# Substitutions in a minibinder against a DUF2808 domain-containing protein

Target, a DUF2808 domain-containing protein: MINRRTFAFALLGSLALALPSLAQNSFSQRINATILAGETFVGQFLPSRGARRISAIVRCEVKATAYLDISNDIFNEDSIVLGASSVELKPKQAQILIVPAGLIDIQGVRIRVVNEDKTFGTVYATISVSR

Starting minibinder, 93 residues: SLKDEQLRVAYKIMKVLFEMAKSNPEAKRLARMIAKLYDAIQMVKGPYSKKLYRNLYKYEDKVEAFAKKEGSKESQEVLDLTKEFVEVVEMSQ

Predicted complex (target, then binder):
Amino acid sequence: MINRRTFAFALLGSLALALPSLAQNSFSQRINATILAGETFVGQFLPSRGARRISAIVRCEVKATAYLDISNDIFNEDSIVLGASSVELKPKQAQILIVPAGLIDIQGVRIRVVNEDKTFGTVYATISVSR
Amino acid sequence: SLKDEQLRVAYKIMKVLFEMAKSNPEAKRLARMIAKLYDAIQMVKGPYSKKLYRNLYKYEDKVEAFAKKEGSKESQEVLDLTKEFVEVVEMSQ
């Protein structure tokens, strides 16, 4: 049986260790989208306010161009900066997109992928927002 | 696995519908519907939701109407593959 003093210390120590792990410093979203030839997938905006780093790893089965778009007012089309980061993808080639350091404290970020190929293909992406 | 079989059948459907979609707007709409089912099945980690089943059967109903209207060999192939897809999905759950 744990005595009262030992139990209280272990409980306090456990709480102290849990507080850093409860403070979510980052999150990620996994995206799968099958895109017809010549068409574009536009992801939903993810919240990015307070971010220190915004990045994505993206791969498409077919030739594609991937973009990270940003906005300070996601409901205002004129506030969207298209392609703050962009990369061309060869079929099945994985690439990294990183939002430039000066553009990371902004309301939202989304992925946009254009199928540049003649056949349909699936894009696989993970967007990470770190604080 | 049964999930791999579902994805394989859905992929076959998409190949046929995408070729038809070059000249057939309804085939293009159906291609988008099966692509969404394909993507959803790839992402699911547990039992399929009621929404997924509702979308599956809605898709199946539209394929039946499409095949009846078109009467082509390709539209019948889509219907046959769609029936197989629904069967494999139901067997897996």

The site spans target strand residues R30, N32, A33, T34, E39, T122 and Y124, together with loop residues that include L36 and F120. In the starting design, binder helix 1 gathers Y11, M14, K15 and F18 around target F120. Helix 2 meets target L36 and the strands through K28, R32, A35, D39, Q42 and M43, and binder K45 follows in a loop near target R30.

All structures and changes in binding described here are computed, and none has been checked by experiment. Substitutions always refer to the binder, and each step is built on and compared with the best design so far.

## Step 1. A35L

The A35L variant is predicted to bind much more weakly than the starting design. Binder A35, on helix 2, rests against target T34, whereas the leucine variant cannot be placed reliably on the target. The space beside T34 may hold a methyl group but little more.

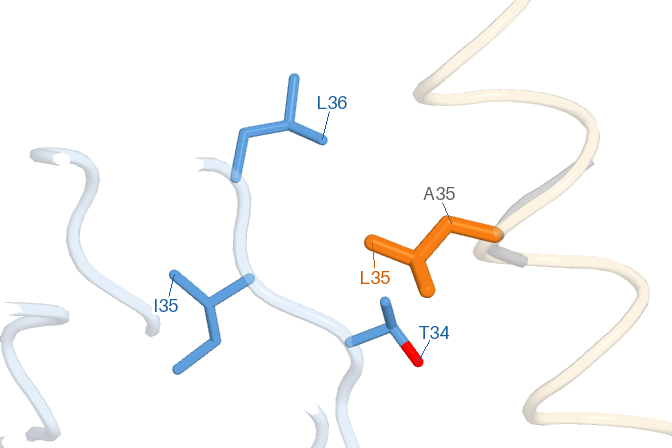
A35L overlaid on the earlier pose, with the old side chain in gray, the new one in orange and target T34, I35 and L36 in blue. Throughout, dashed lines are the polar contacts of just the one model drawn; some don't hold up in repeat predictions, and the text doesn't count them.

## Step 2. Y11I

With Y11I, predicted binding is much weaker. The tyrosine on helix 1 lies against target F120, and no dependable complex emerges with isoleucine. A shorter, β-branched side chain probably cannot reproduce the broad contact between aromatic rings.

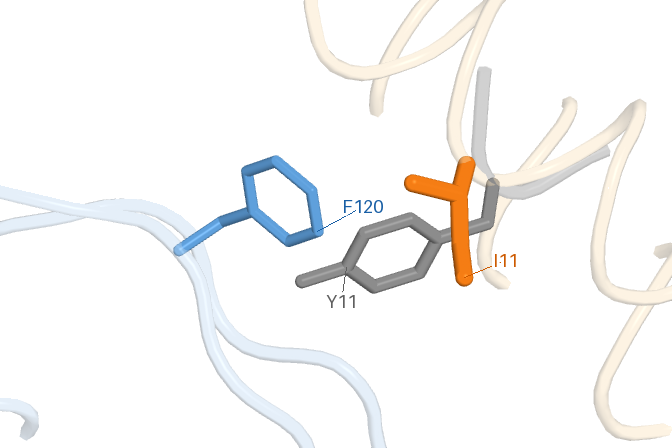
Y11I overlaid on the earlier pose beside target F120.

## Step 3. F18Y+R32M

F18Y+R32M is predicted to bind far more weakly. Binder F18 touches target A37, K118, T119 and F120, while binder R32 forms a salt bridge with target E39. The variant's own contacts are uncertain. The added hydroxyl could crowd the target, and methionine cannot pair with a carboxylate, but these effects are not separated.

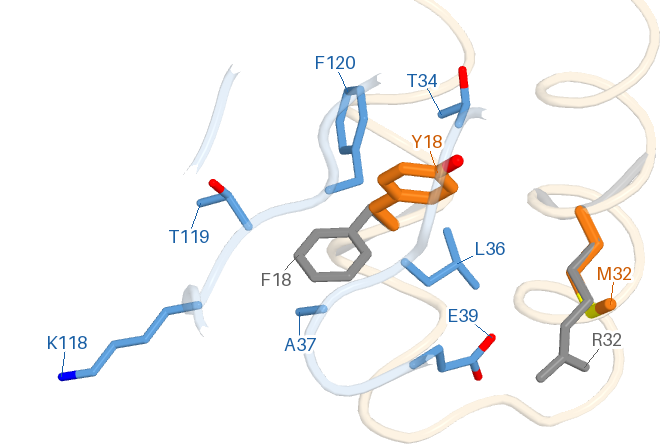
F18Y+R32M on the earlier pose, with target A37, E39, K118, T119 and F120.

## Step 4. Q42D

Q42D greatly weakens predicted binding. The glutamine on helix 2 hydrogen-bonds to target Y124, and the aspartate variant has no well-defined placement. Aspartate is shorter, charged and lacks the amide donor, so it may be unable to keep that bond.

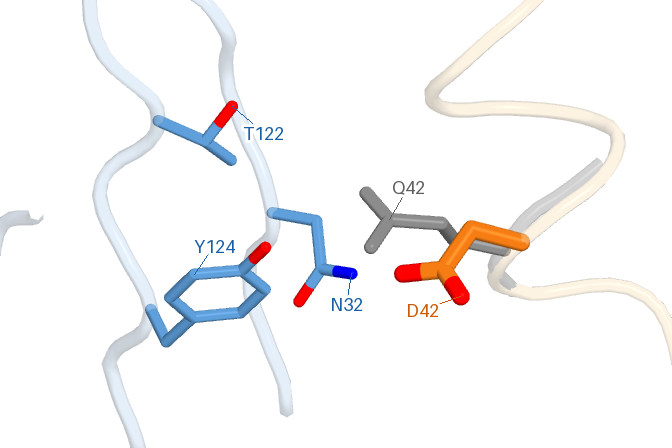
Q42D on the earlier pose, near target N32, T122 and Y124.

## Step 5. M14W

The design carrying M14W is predicted to bind much more weakly. Binder M14 lines the helix 1 surface that receives target F120. The modelled complex becomes unreliable with tryptophan, whose large, rigid ring plausibly takes up room that F120 needs.

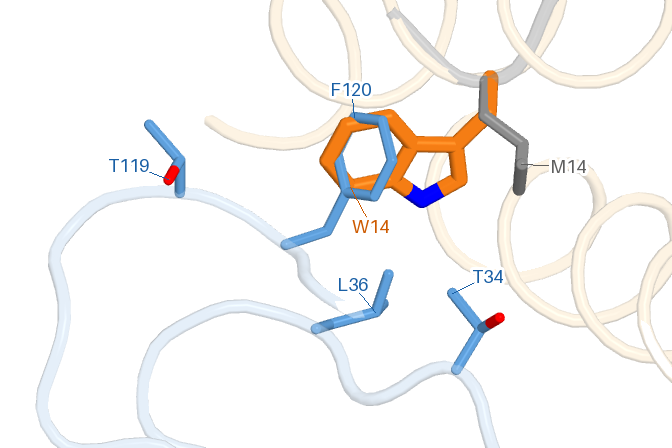
M14W on the earlier pose, among target T34, L36, T119 and F120.

## Step 6. Y38F+M43N

For Y38F+M43N, the prediction is much weaker binding. On helix 2, Y38 only grazes target T34 and T122, while M43 lies against target R30 and N32. No trustworthy contacts are available for the variant. Losing methionine's long, nonpolar surface is a possible cause, although the missing tyrosine hydroxyl may also matter.

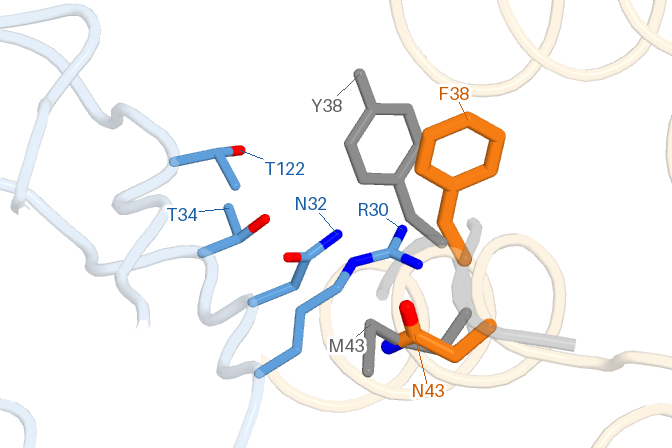
Y38F+M43N on the earlier pose, with target R30, N32, T34 and T122.

## Step 7. Q42F

Q42F is predicted to bind far more weakly, so the starting design remains the best so far. Phenylalanine cannot form glutamine's hydrogen bond to target Y124, and the variant's position is left unresolved. Together with Q42D, this suggests a need for both reach and a suitable polar group.

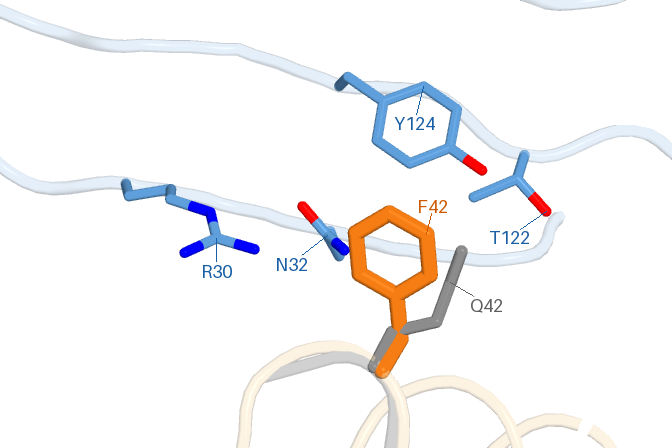
Q42F on the earlier pose, beside target N32, T122 and Y124.

## Step 8. M14L+K45D

M14L+K45D is predicted to bind much more tightly, and both substitutions are carried forward. Leucine keeps methionine's contact with target F120. Binder K45 places a positive charge near target R30, whereas D45 has no persistent partner on the target.

Relief of that repulsion is a reasonable explanation, and the less flexible leucine may also fit well, but neither substitution is tested alone. The gain comes despite loss of the salt bridge between binder K28 and target E39.

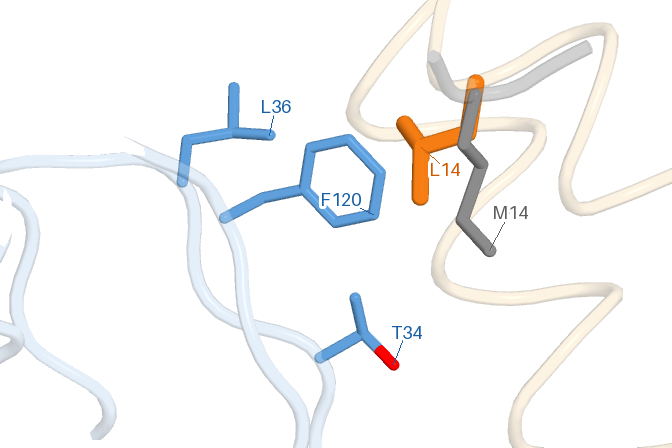
M14L with target T34, L36 and F120.

## Step 9. Y11F+D39A

Adding Y11F+D39A makes predicted binding much weaker. Binder D39 sits against target A33 and T34, hydrogen-bonding to both the side chain and the backbone of T34, while binder Y11 meets target F120. The variant yields no credible arrangement. Alanine cannot supply those hydrogen bonds, which probably contributes, though the effect of Y11F is not separable.

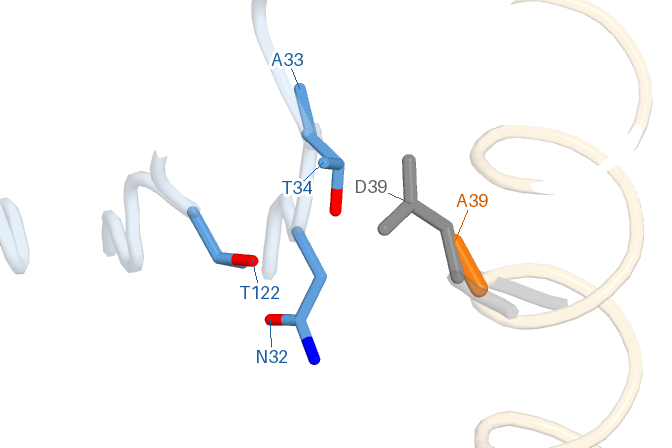
D39A on the earlier pose, facing target N32, A33, T34 and T122.

## Step 10. R32M+A35Q

The R32M+A35Q variant is predicted to bind far more weakly. It removes the charge that pairs with target E39 and enlarges the side chain facing target T34. Either change could disrupt the seating of helix 2, and the resulting structure is too uncertain to distinguish them.

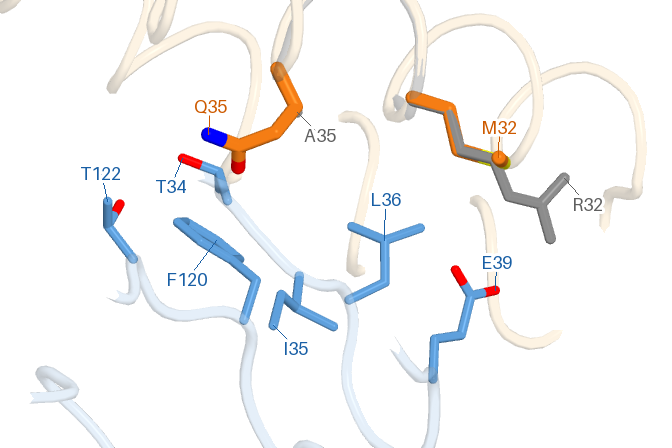
R32M+A35Q on the earlier pose, near target T34, L36 and E39.

## Step 11. R32F

R32F alone gives much weaker predicted binding. Arginine's salt bridge to target E39 is unavailable to phenylalanine, and no clear binding mode replaces the old one. This single substitution suggests that the glutamate needs a polar partner at binder position 32.

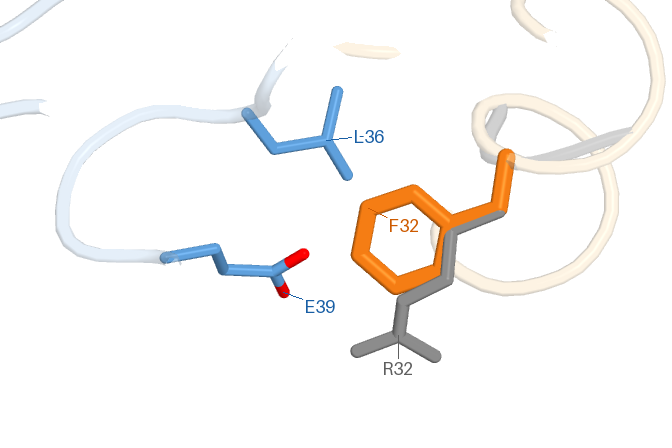
R32F on the earlier pose, beside target L36 and E39.

## Step 12. L14M+Q42Y

With L14M+Q42Y, the design is predicted to bind much more weakly. Binder L14 contacts target F120, and binder Q42 both leans on and hydrogen-bonds to target Y124. The new contacts cannot be assigned. Tyrosine may hold its hydroxyl too far out to replace the amide, and the return to methionine may add to the loss.

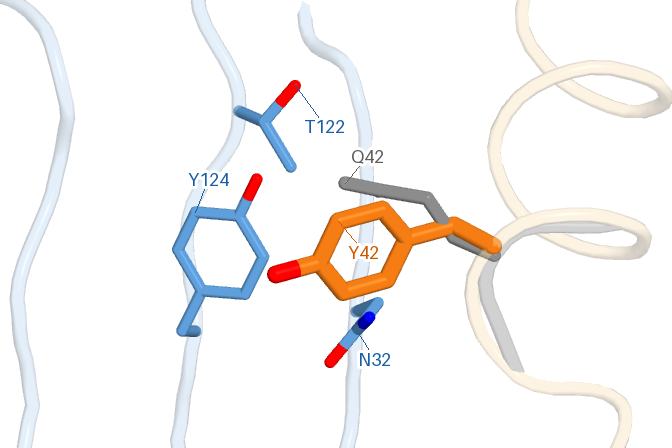
Q42Y on the earlier pose, with target N32, T122 and Y124.

## Step 13. Y11F+A35L

Predicted binding is far weaker for Y11F+A35L. The original residues meet target F120 and T34, respectively, and the variant finds no dependable fit. A35L causes a large loss by itself in step 1 and could account for this one, so little can be concluded about Y11F.

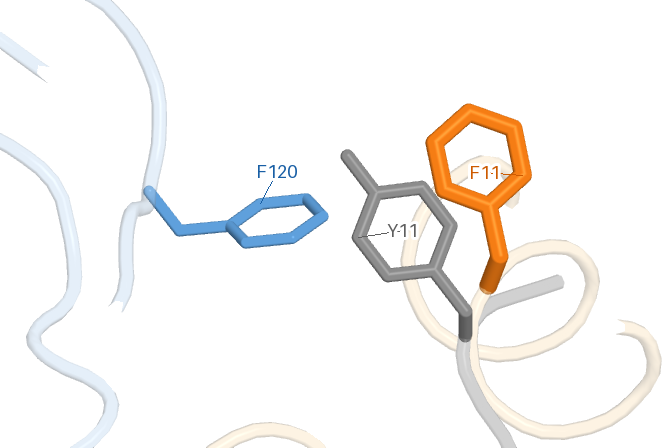
Y11F on the earlier pose, next to target F120.

## Step 14. Y11I+K28Y

Y11I+K28Y is predicted to bind much more weakly, leaving M14L+K45D as the best design so far. There, binder Y11 lies against target F120, while binder K28 only brushes target L36 and E39. The variant's orientation is uncertain. As in step 2, losing the ring at position 11 may suffice, which leaves the effect of K28Y open.

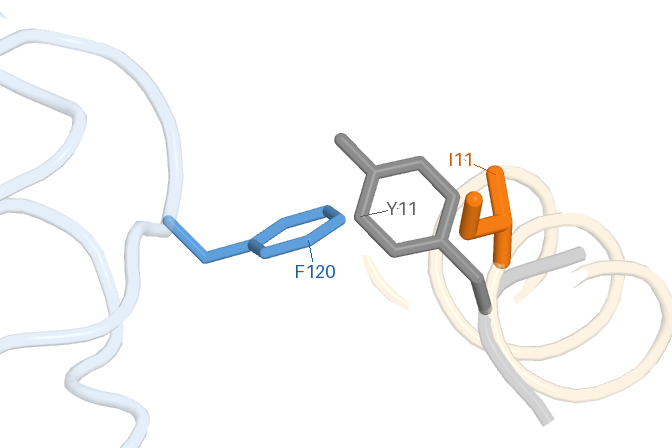
Y11I on the earlier pose, with target F120.

## Step 15. F18A

The F18A variant is predicted to bind more tightly and becomes the best design so far. Phenylalanine on helix 1 touches target A37, T119 and F120, whereas alanine retains only F120. The reduced contact does not itself explain the gain. One possibility is that a small side chain lets the helix settle more comfortably against this loop, which is compatible with the loss seen for F18Y+R32M.

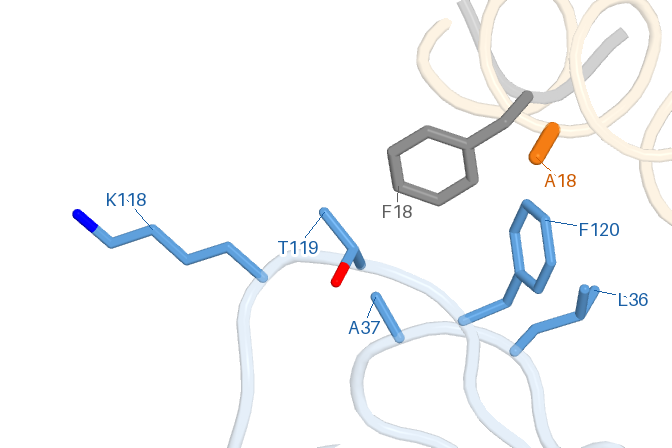
F18A with target L36, A37, K118, T119 and F120.

## Step 16. L14M+K15I

L14M+K15I is predicted to bind more weakly and is not kept. Both helix 1 positions touch target F120 before and after substitution, so the contacts offer no explanation. A preference for leucine at position 14 would agree with steps 8 and 12, but K15I could equally be responsible here.

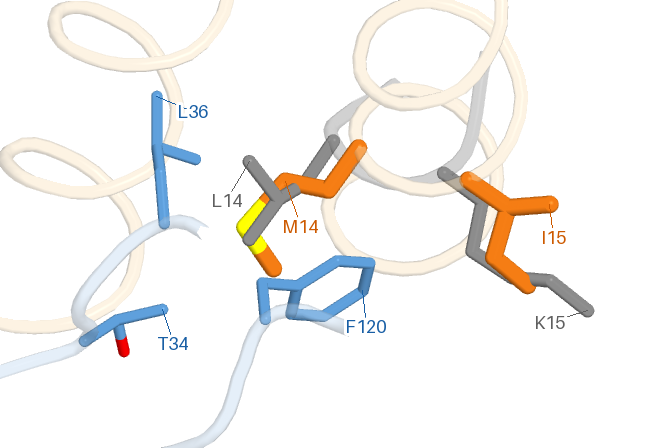
L14M+K15I with target T34, L36 and F120.

## Step 17. A35H+Q42L

A35H+Q42L leads to much weaker predicted binding. In the best design so far, binder A35 adjoins target T34, and binder Q42 hydrogen-bonds to target N32 and Y124. The variant cannot be positioned with confidence. Histidine may be too bulky, and leucine's side chain cannot hydrogen-bond, so both are plausible causes.

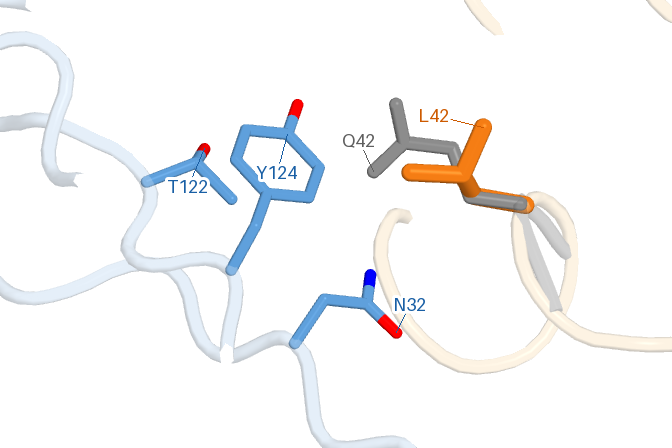
Q42L on the earlier pose, near target N32, T122 and Y124.

## Step 18. K28H+A35V

The design with K28H+A35V is predicted to bind far more weakly and is set aside. Binder H28 hydrogen-bonds to target E39, which lysine scarcely reaches, and binder V35 adds target L36 to alanine's contact with target T34. However, the binder shifts, and its Q42 loses the hydrogen bonds to target N32 and Y124. The local gains appear to come at the expense of contacts farther along helix 2.

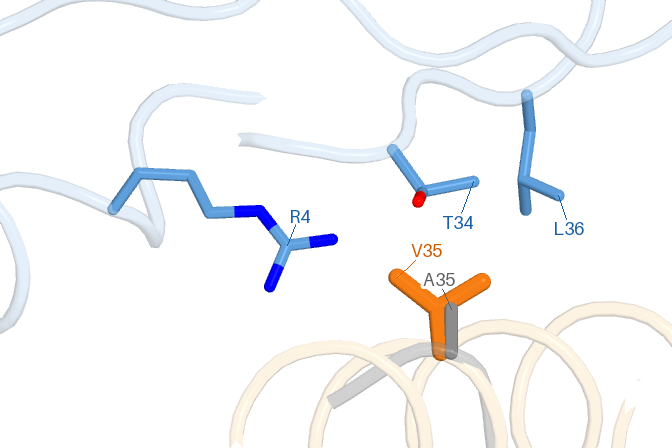
A35V with target R4, T34 and L36, the old binder overlaid on the new pose.

## Step 19. A31F+R32H

A31F+R32H is predicted to bind more tightly, and both substitutions are kept. On helix 2, A31 touches only target L36, whereas F31 reaches target T34, L36 and F120. Binder R32 contacts target L36 and forms a salt bridge with target E39, while H32 holds E39 through a hydrogen bond.

The binder also shifts. Its K28 regains the contact with target L36 and the salt bridge to E39, and its D39 now touches target N32, to which binder Q42 no longer hydrogen-bonds. The phenyl ring may fill a nonpolar gap while histidine and lysine satisfy the glutamate, but the gain can be assigned only to the pair.

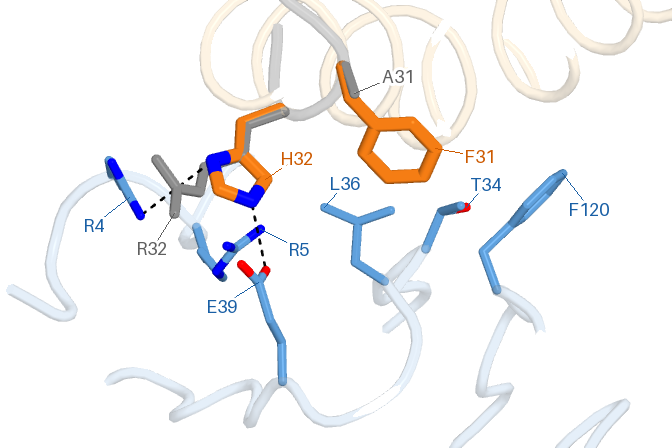
A31F+R32H with target T34, L36, E39 and F120, the old binder overlaid on the new pose.

## Final design

The best design overall carries M14L+F18A+A31F+R32H+K45D. It is predicted to bind much more tightly than the starting design, and its interface is modelled with confidence.

Final sequence: SLKDEQLRVAYKILKVLAEMAKSNPEAKRLFHMIAKLYDAIQMVDGPYSKKLYRNLYKYEDKVEAFAKKEGSKESQEVLDLTKEFVEVVEMSQ

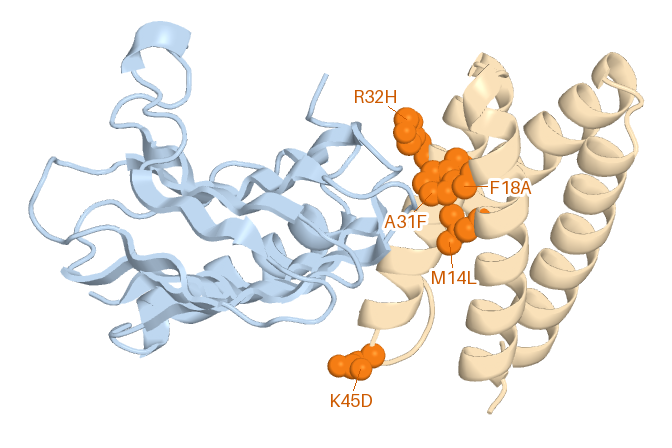
The final complex, with the target in pale blue, the binder in pale orange and side chains that differ from the start as orange spheres.

## What the target wants from a binder

Around target F120, the predictions favor a largely nonpolar surface built from binder Y11, L14, K15, A18 and F31. The placement of bulk matters: alanine is preferred to phenylalanine at position 18, while phenylalanine at 31, introduced together with H32, spans target T34, L36 and F120.

Along helix 2, they favor polar partners for target E39, here K28 and H32, and a small alanine at position 35 against target T34. Binder D39 supplies hydrogen bonds to target T34, the amide of binder Q42 reaches target Y124, and binder M43 covers target R30 and N32. Support for D39 and M43 comes only from their contacts and from paired substitutions.

The predictions disfavor isoleucine at binder position 11, tryptophan at 14, nonpolar residues at 32, larger side chains at 35 and the tested replacements for glutamine at 42. A positive charge at position 45, next to target R30, is probably also best avoided.